# Side-chain replacements in a nanobody against Fe2+ transport system protein A

The target was Fe2+ transport system protein A from Hydrogenophilus thermoluteolus.

Target sequence: MIAVTQTHRSVEPSVEQTTQPLWQLAQGASAILAAIEGSDAERLRLLHLGFLPGRRVRMAHHRANHCVVQVGCSRYALAKAVADRIQVVILAGGNEERQ

Starting nanobody, numbered sequentially along the chain: QVQLVESGGGLVQAGGTLKLSCAASGSISNLFSMAWYRQAPGKQRELVASIYSAGVILYADSVKGRFTISKDNAENTLYLRMNSLKPEDTAVYYCKASILGSHPLPGYWGQGTQVTVSS

All structures and binding effects described here were predicted by computation, and none was measured.

## Trial 1: A54S

The binder's A54, in CDR2, rested against target G54 and R55. With serine in its place, the design ranked worse than the start. The variant could not be placed reliably on the target. Perhaps this snug spot left a hydroxyl without a hydrogen-bond partner.

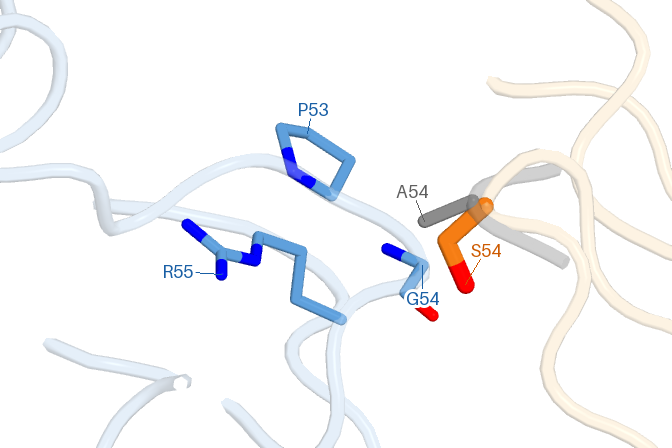
A54S, overlaid on the earlier pose near target P53, G54 and R55, with the old side chain gray, the new one orange and target residues blue. In every panel, a dashed line is a polar contact in that particular model; the discussion ignores those that don't recur across predictions.

## Trial 2: S33G

S33, in the binder's CDR1, only grazed target Q17. Replacing it with glycine was computed to be unfavorable, and the binding position became uncertain. So light a contact hardly explains this, though glycine may have loosened the loop.

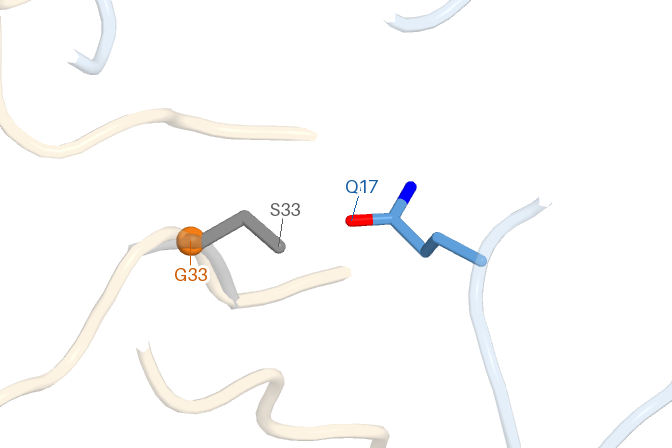
S33G, overlaid on the earlier pose beside target Q17.

## Trial 3: P104D and L105F

In the binder's CDR3, P104 brushed target Q17, while L105 lay loosely against V15, Q17 and A34. The double replacement was expected to reduce affinity. No dependable complex emerged, and the effects of the added charge and the larger ring could not be separated.

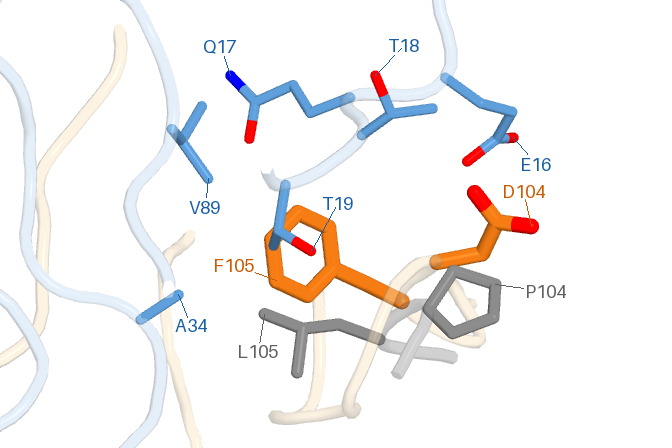
P104D and L105F near target E16, Q17, T19, A34 and V89.

## Trial 4: L105E

The same leucine, lightly touching target V15, Q17 and A34, became glutamate. This variant ranked worse, and its placement was unresolved. A negative charge may have been ill suited to a partly nonpolar surface close to the target's acidic E16.

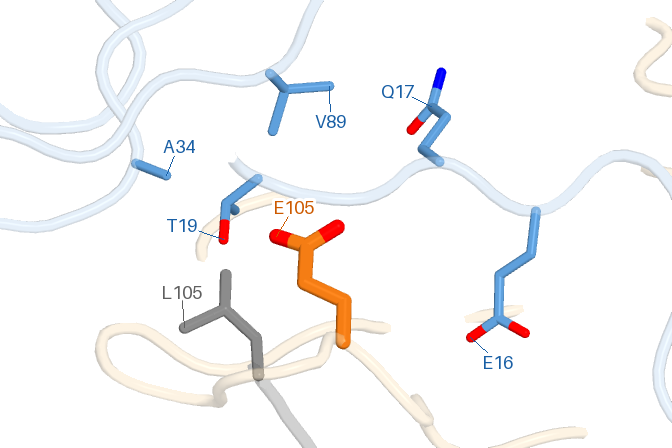
L105E near target E16, Q17, A34 and V89.

## Trial 5: V56W

The binder's V56, in CDR2, sat against target I32 and R56. Tryptophan here made the modelled interaction weaker. No convincing arrangement was found, possibly because the indole was too bulky for the space valine had filled.

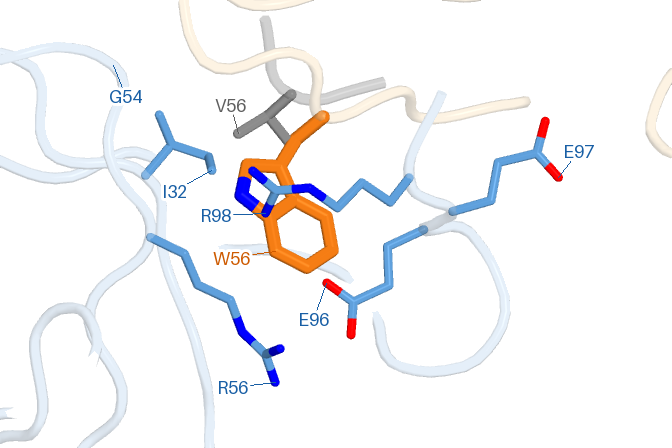
V56W near target I32, G54 and R56.

## Trial 6: L58R

L58, also in CDR2, made glancing contact with target R56, L91 and E97. Arginine was computed to be unfavorable and left the docking in doubt. It might have paired with E97, but repulsion from the target's R56 could have counted for more.

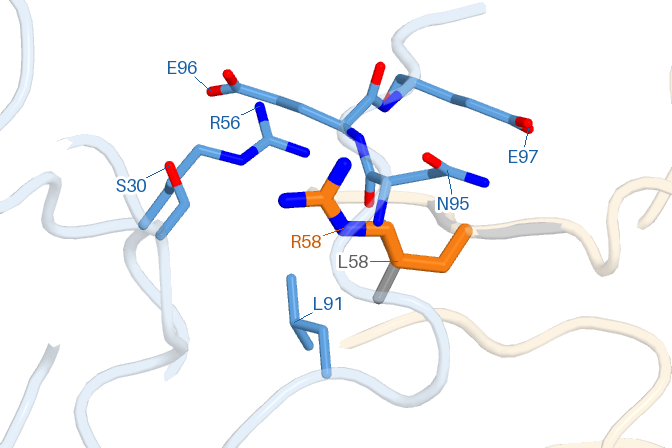
L58R, overlaid on the earlier pose near target R56, L91 and E97.

## Trial 7: F32I and S33G

In CDR1, the binder's F32 nestled among target I32, A34, G54 and V89, and S33 skimmed Q17. Replacing both ranked worse and gave no trustworthy pose. S33G had already been unfavorable alone, so this said little about isoleucine. The starting nanobody remained the running best.

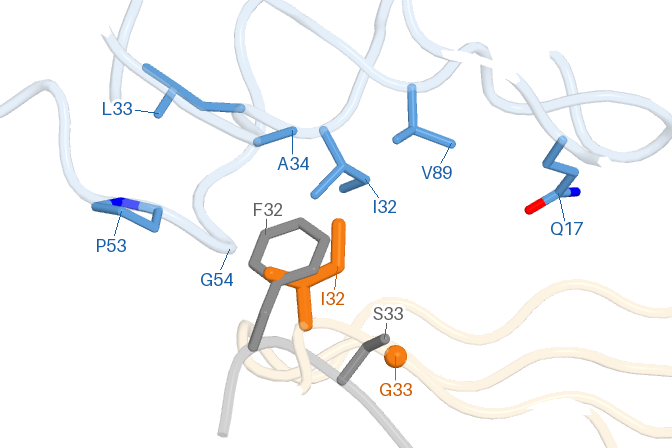
F32I and S33G near target Q17, I32, A34, G54 and V89.

## Trial 8: V56T and P104R

These replacements took away the binder's valine beside target I32 and R56 and its proline at the edge of Q17. Together they were expected to enhance affinity, and both were carried forward in a new running best.

The nanobody settled in a different position. T56 hydrogen-bonded to the backbone of target G54, R104 still only brushed Q17, and the binder's L105 closed in on Q17 and V89. Threonine adds a hydroxyl at about valine's size, which may have suited a site where tryptophan did not. Losing proline may also have freed CDR3, so neither replacement could take sole credit.

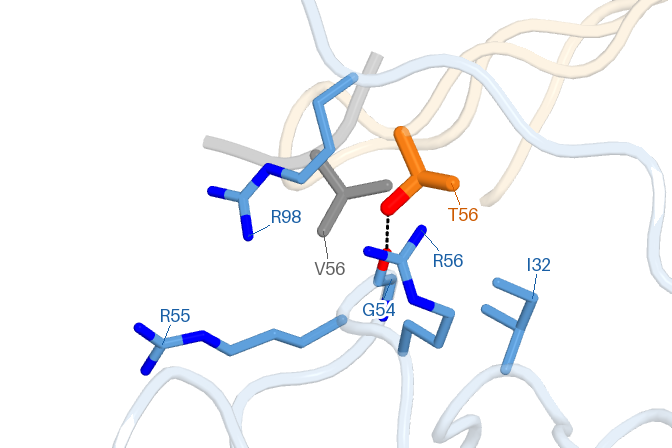
V56T near target I32, G54, R55 and R56.

## Trial 9: Y59H

The binder's Y59, in CDR2, had marginal contact with target E97. With histidine, the design ranked about level with the running best, which was retained. H59 hydrogen-bonded to E97 and the nanobody moved, but a bond near the target's chain end, probably exposed to water, may have been worth little.

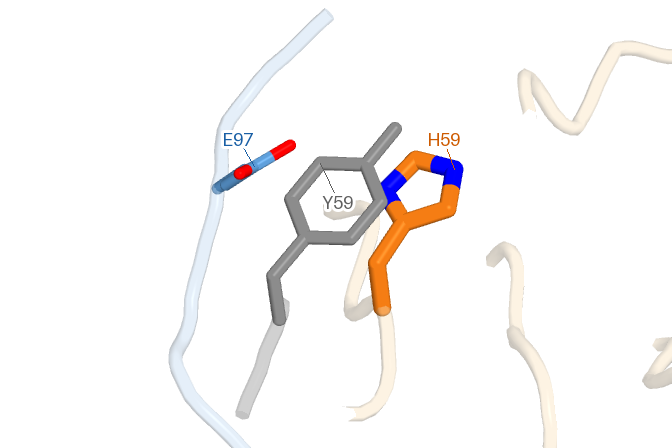
Y59H beside target E97.

## Trial 10: P106Y

P106, in the binder's CDR3, had no consistent contact with the target. The modelled interaction got stronger with tyrosine, and Y106 joined the running best.

The ring lay against target V15. Nearby, the binder's G107 formed a backbone-to-backbone hydrogen bond with target S14, and Y108 met P13. Tyrosine offered nonpolar surface and a backbone NH that proline lacks, which probably helped CDR3 line up along this target strand.

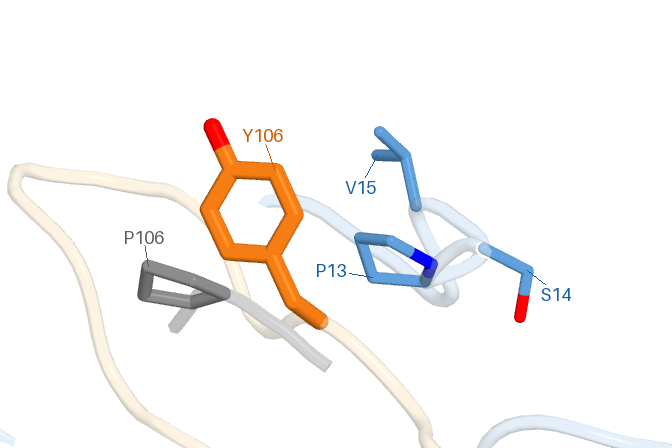
P106Y near target P13, S14 and V15.

## Trial 11: F32Q and L100Y

The binder's F32 now touched target I32, A34 and V89, while L100, in CDR3, leaned on A34. The paired replacement ranked far worse, with no credible binding position. Putting a polar amide on the nonpolar patch was a plausible cause, but the bulkier tyrosine could also have contributed.

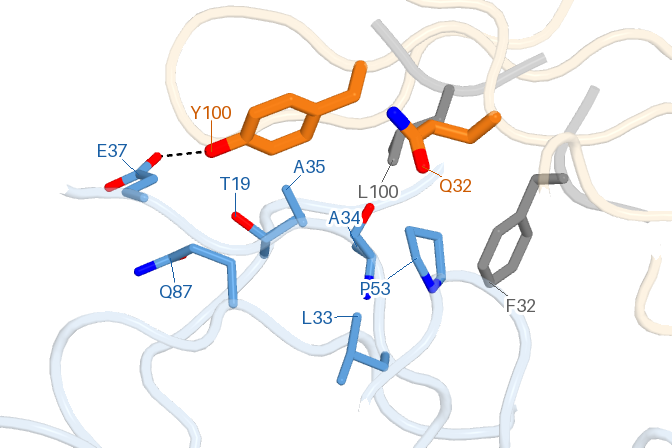
F32Q and L100Y near target L33, A34, P53 and Q87.

## Trial 12: G107M

G107, in the binder's CDR3, held target S14 through a hydrogen bond between their backbones. Methionine was computed to be favorable and became part of the running best.

M107 kept that bond and laid its side chain against target S14 and E16. Elsewhere, the binder's F32 reached target L33, and H103 gained a backbone hydrogen bond to T19. Methionine probably added packing while steadying an extended backbone that glycine had left flexible.

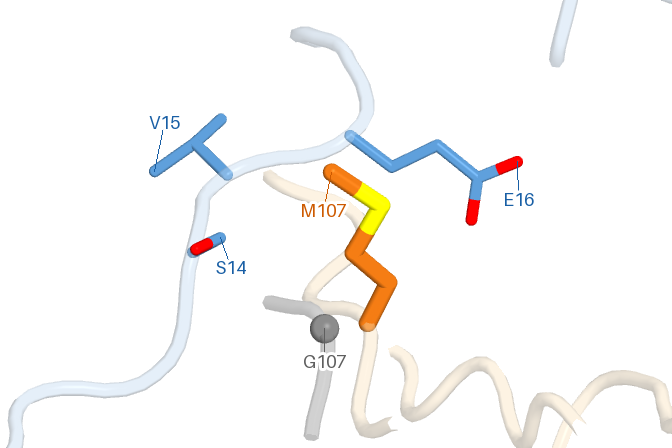
G107M near target S14, V15 and E16.

## Trial 13: L105T

By now the binder's L105 paired its backbone with target E16 and Q17 and pressed against E16, Q17 and V89. Threonine left predicted affinity essentially unchanged and was not adopted. T105 preserved the backbone pairing and added hydrogen bonds to E16 and the Q17 backbone, apparently offsetting the lost packing. Unlike the glutamate tried in the starting design, it brought no charge.

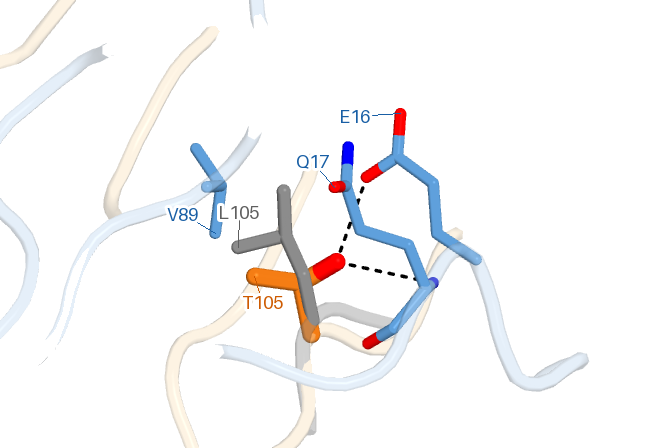
L105T near target E16, Q17 and V89.

## Trial 14: Y108H

Y108, at the end of the binder's CDR3, rested on target P13. The histidine variant ranked about the same, and tyrosine stayed. H108 made no lasting contact, suggesting that this peripheral packing contributed little.

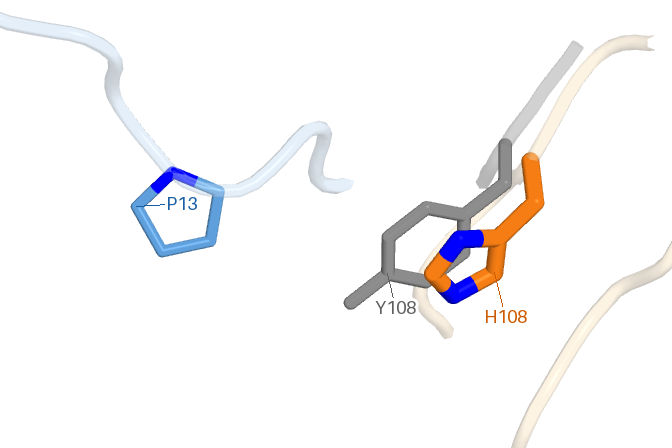
Y108H beside target P13.

## Trial 15: Y52G

The binder's Y52, in CDR2, covered target I32 and G54. Trimming it to glycine was expected to reduce affinity. The position lost its hold on the target, and the binder's F32 lost contact with L33. Glycine probably left a gap with nothing to compensate, and may have made CDR2 more flexible.

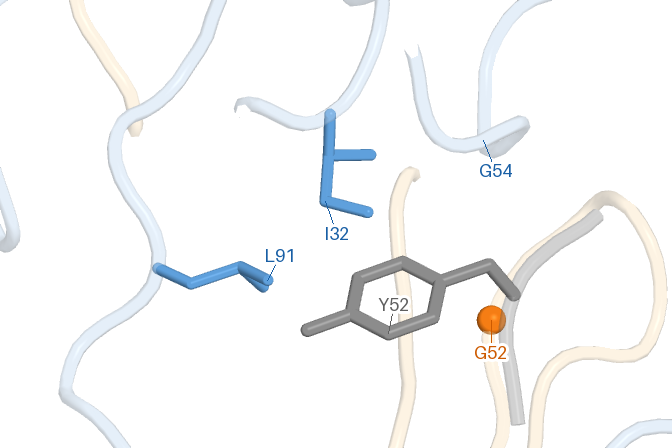
Y52G near target I32, G54 and L91.

## Trial 16: F32V

The ring of the binder's F32 spanned target I32, L33, A34, G54 and V89. With valine, the modelled interaction got much weaker. The new side chain made no persistent contact, and the binder's H103 no longer lay against target Q87. Valine is nonpolar too, so the loss pointed to a need for phenylalanine's reach and broad face.

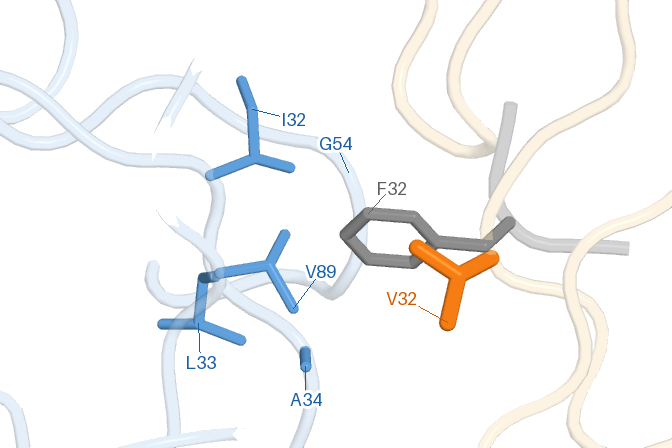
F32V near target I32, L33, A34, G54 and V89.

## Trial 17: Y52S

The binder's tyrosine over target I32 and G54 was replaced by serine. Computed affinity was about the same, so the running best kept Y52. S52 touched G54 and hydrogen-bonded to its backbone. That bond, which a glycine had no side chain to make, may have compensated for the missing ring.

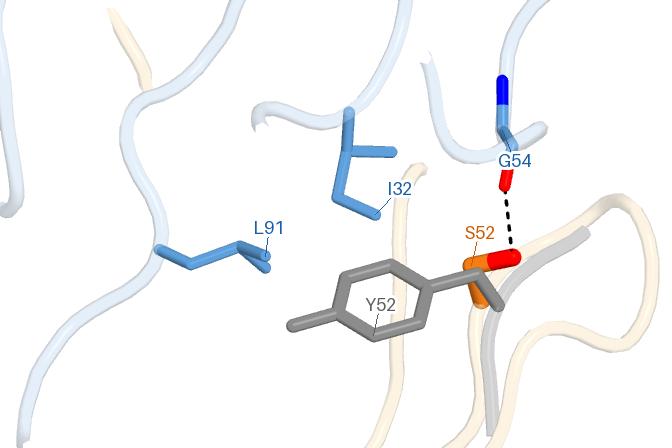
Y52S near target I32, G54 and L91.

## Trial 18: K96E and L100R

In the binder's CDR3, K96 formed a salt bridge with target E16, and L100 contacted A34. Replacing both was computed to be strongly unfavorable.

The nanobody repositioned, with E96 out of steady contact and R100 against target P53. The binder's R104 took up a salt bridge with E16, Y106 also met E16, and M107 paired its backbone with V15. However, S98 and the L105 backbone lost their hydrogen bonds to E16, and R104 left V15. Charge reversal beside E16 likely disturbed the strand pairing, although the share due to L100R was unknown.

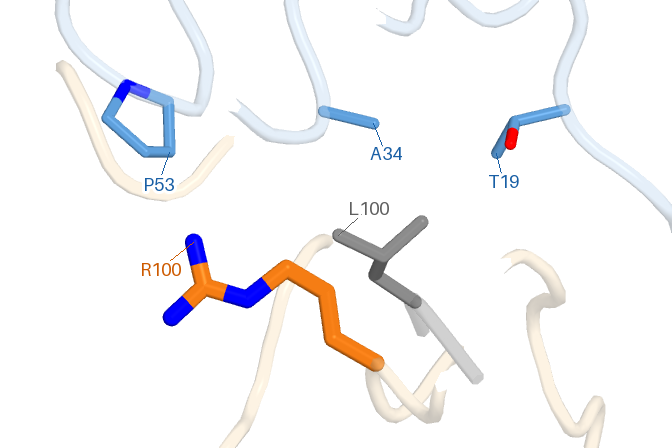
L100R near target T19, A34 and P53.

## The resulting nanobody

The best design overall came from trial 12 and carried V56T, P104R, P106Y and G107M. It ranked far better than the start, and its interface was predicted with moderate confidence.

Final sequence: QVQLVESGGGLVQAGGTLKLSCAASGSISNLFSMAWYRQAPGKQRELVASIYSAGTILYADSVKGRFTISKDNAENTLYLRMNSLKPEDTAVYYCKASILGSHRLYMYWGQGTQVTVSS

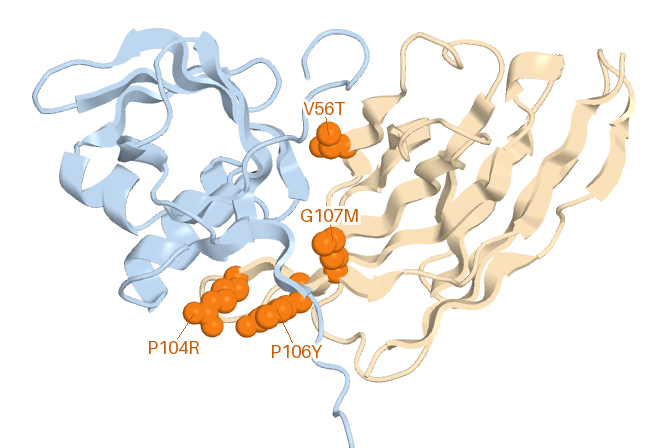
The whole final complex, with the target pale blue, the binder pale orange and the side chains that differ from the start as orange spheres.

## What this target wants from a binder

The predictions favored a CDR3 that ran along the target from P13 to T19, with backbone hydrogen bonds from binder positions 103, 105 and 107. Tyrosine at 106 and methionine at 107 outperformed proline and glycine, adding packing along that stretch. Position 105 accepted leucine or threonine, while 108 tolerated histidine. Target E16 was met by the binder's positive K96 and the hydroxyl of S98.

The predictions also favored keeping the binder's large aromatic F32 on the patch around target I32, A34 and V89. Near target G54, the preferred CDR2 had alanine at 54, either tyrosine or a hydrogen-bonding serine at 52, and a compact threonine at 56, though that threonine was only tested together with R104.

The modelled results argued against shrinking binder F32, glycine at 33 or 52, serine at 54, tryptophan at 56 and arginine at 58. Acidic residues at 105 and, less certainly, at 96 or 104 also looked best avoided. Extra hydrogen bonds alone, as at 59 and 105, did not raise predicted affinity.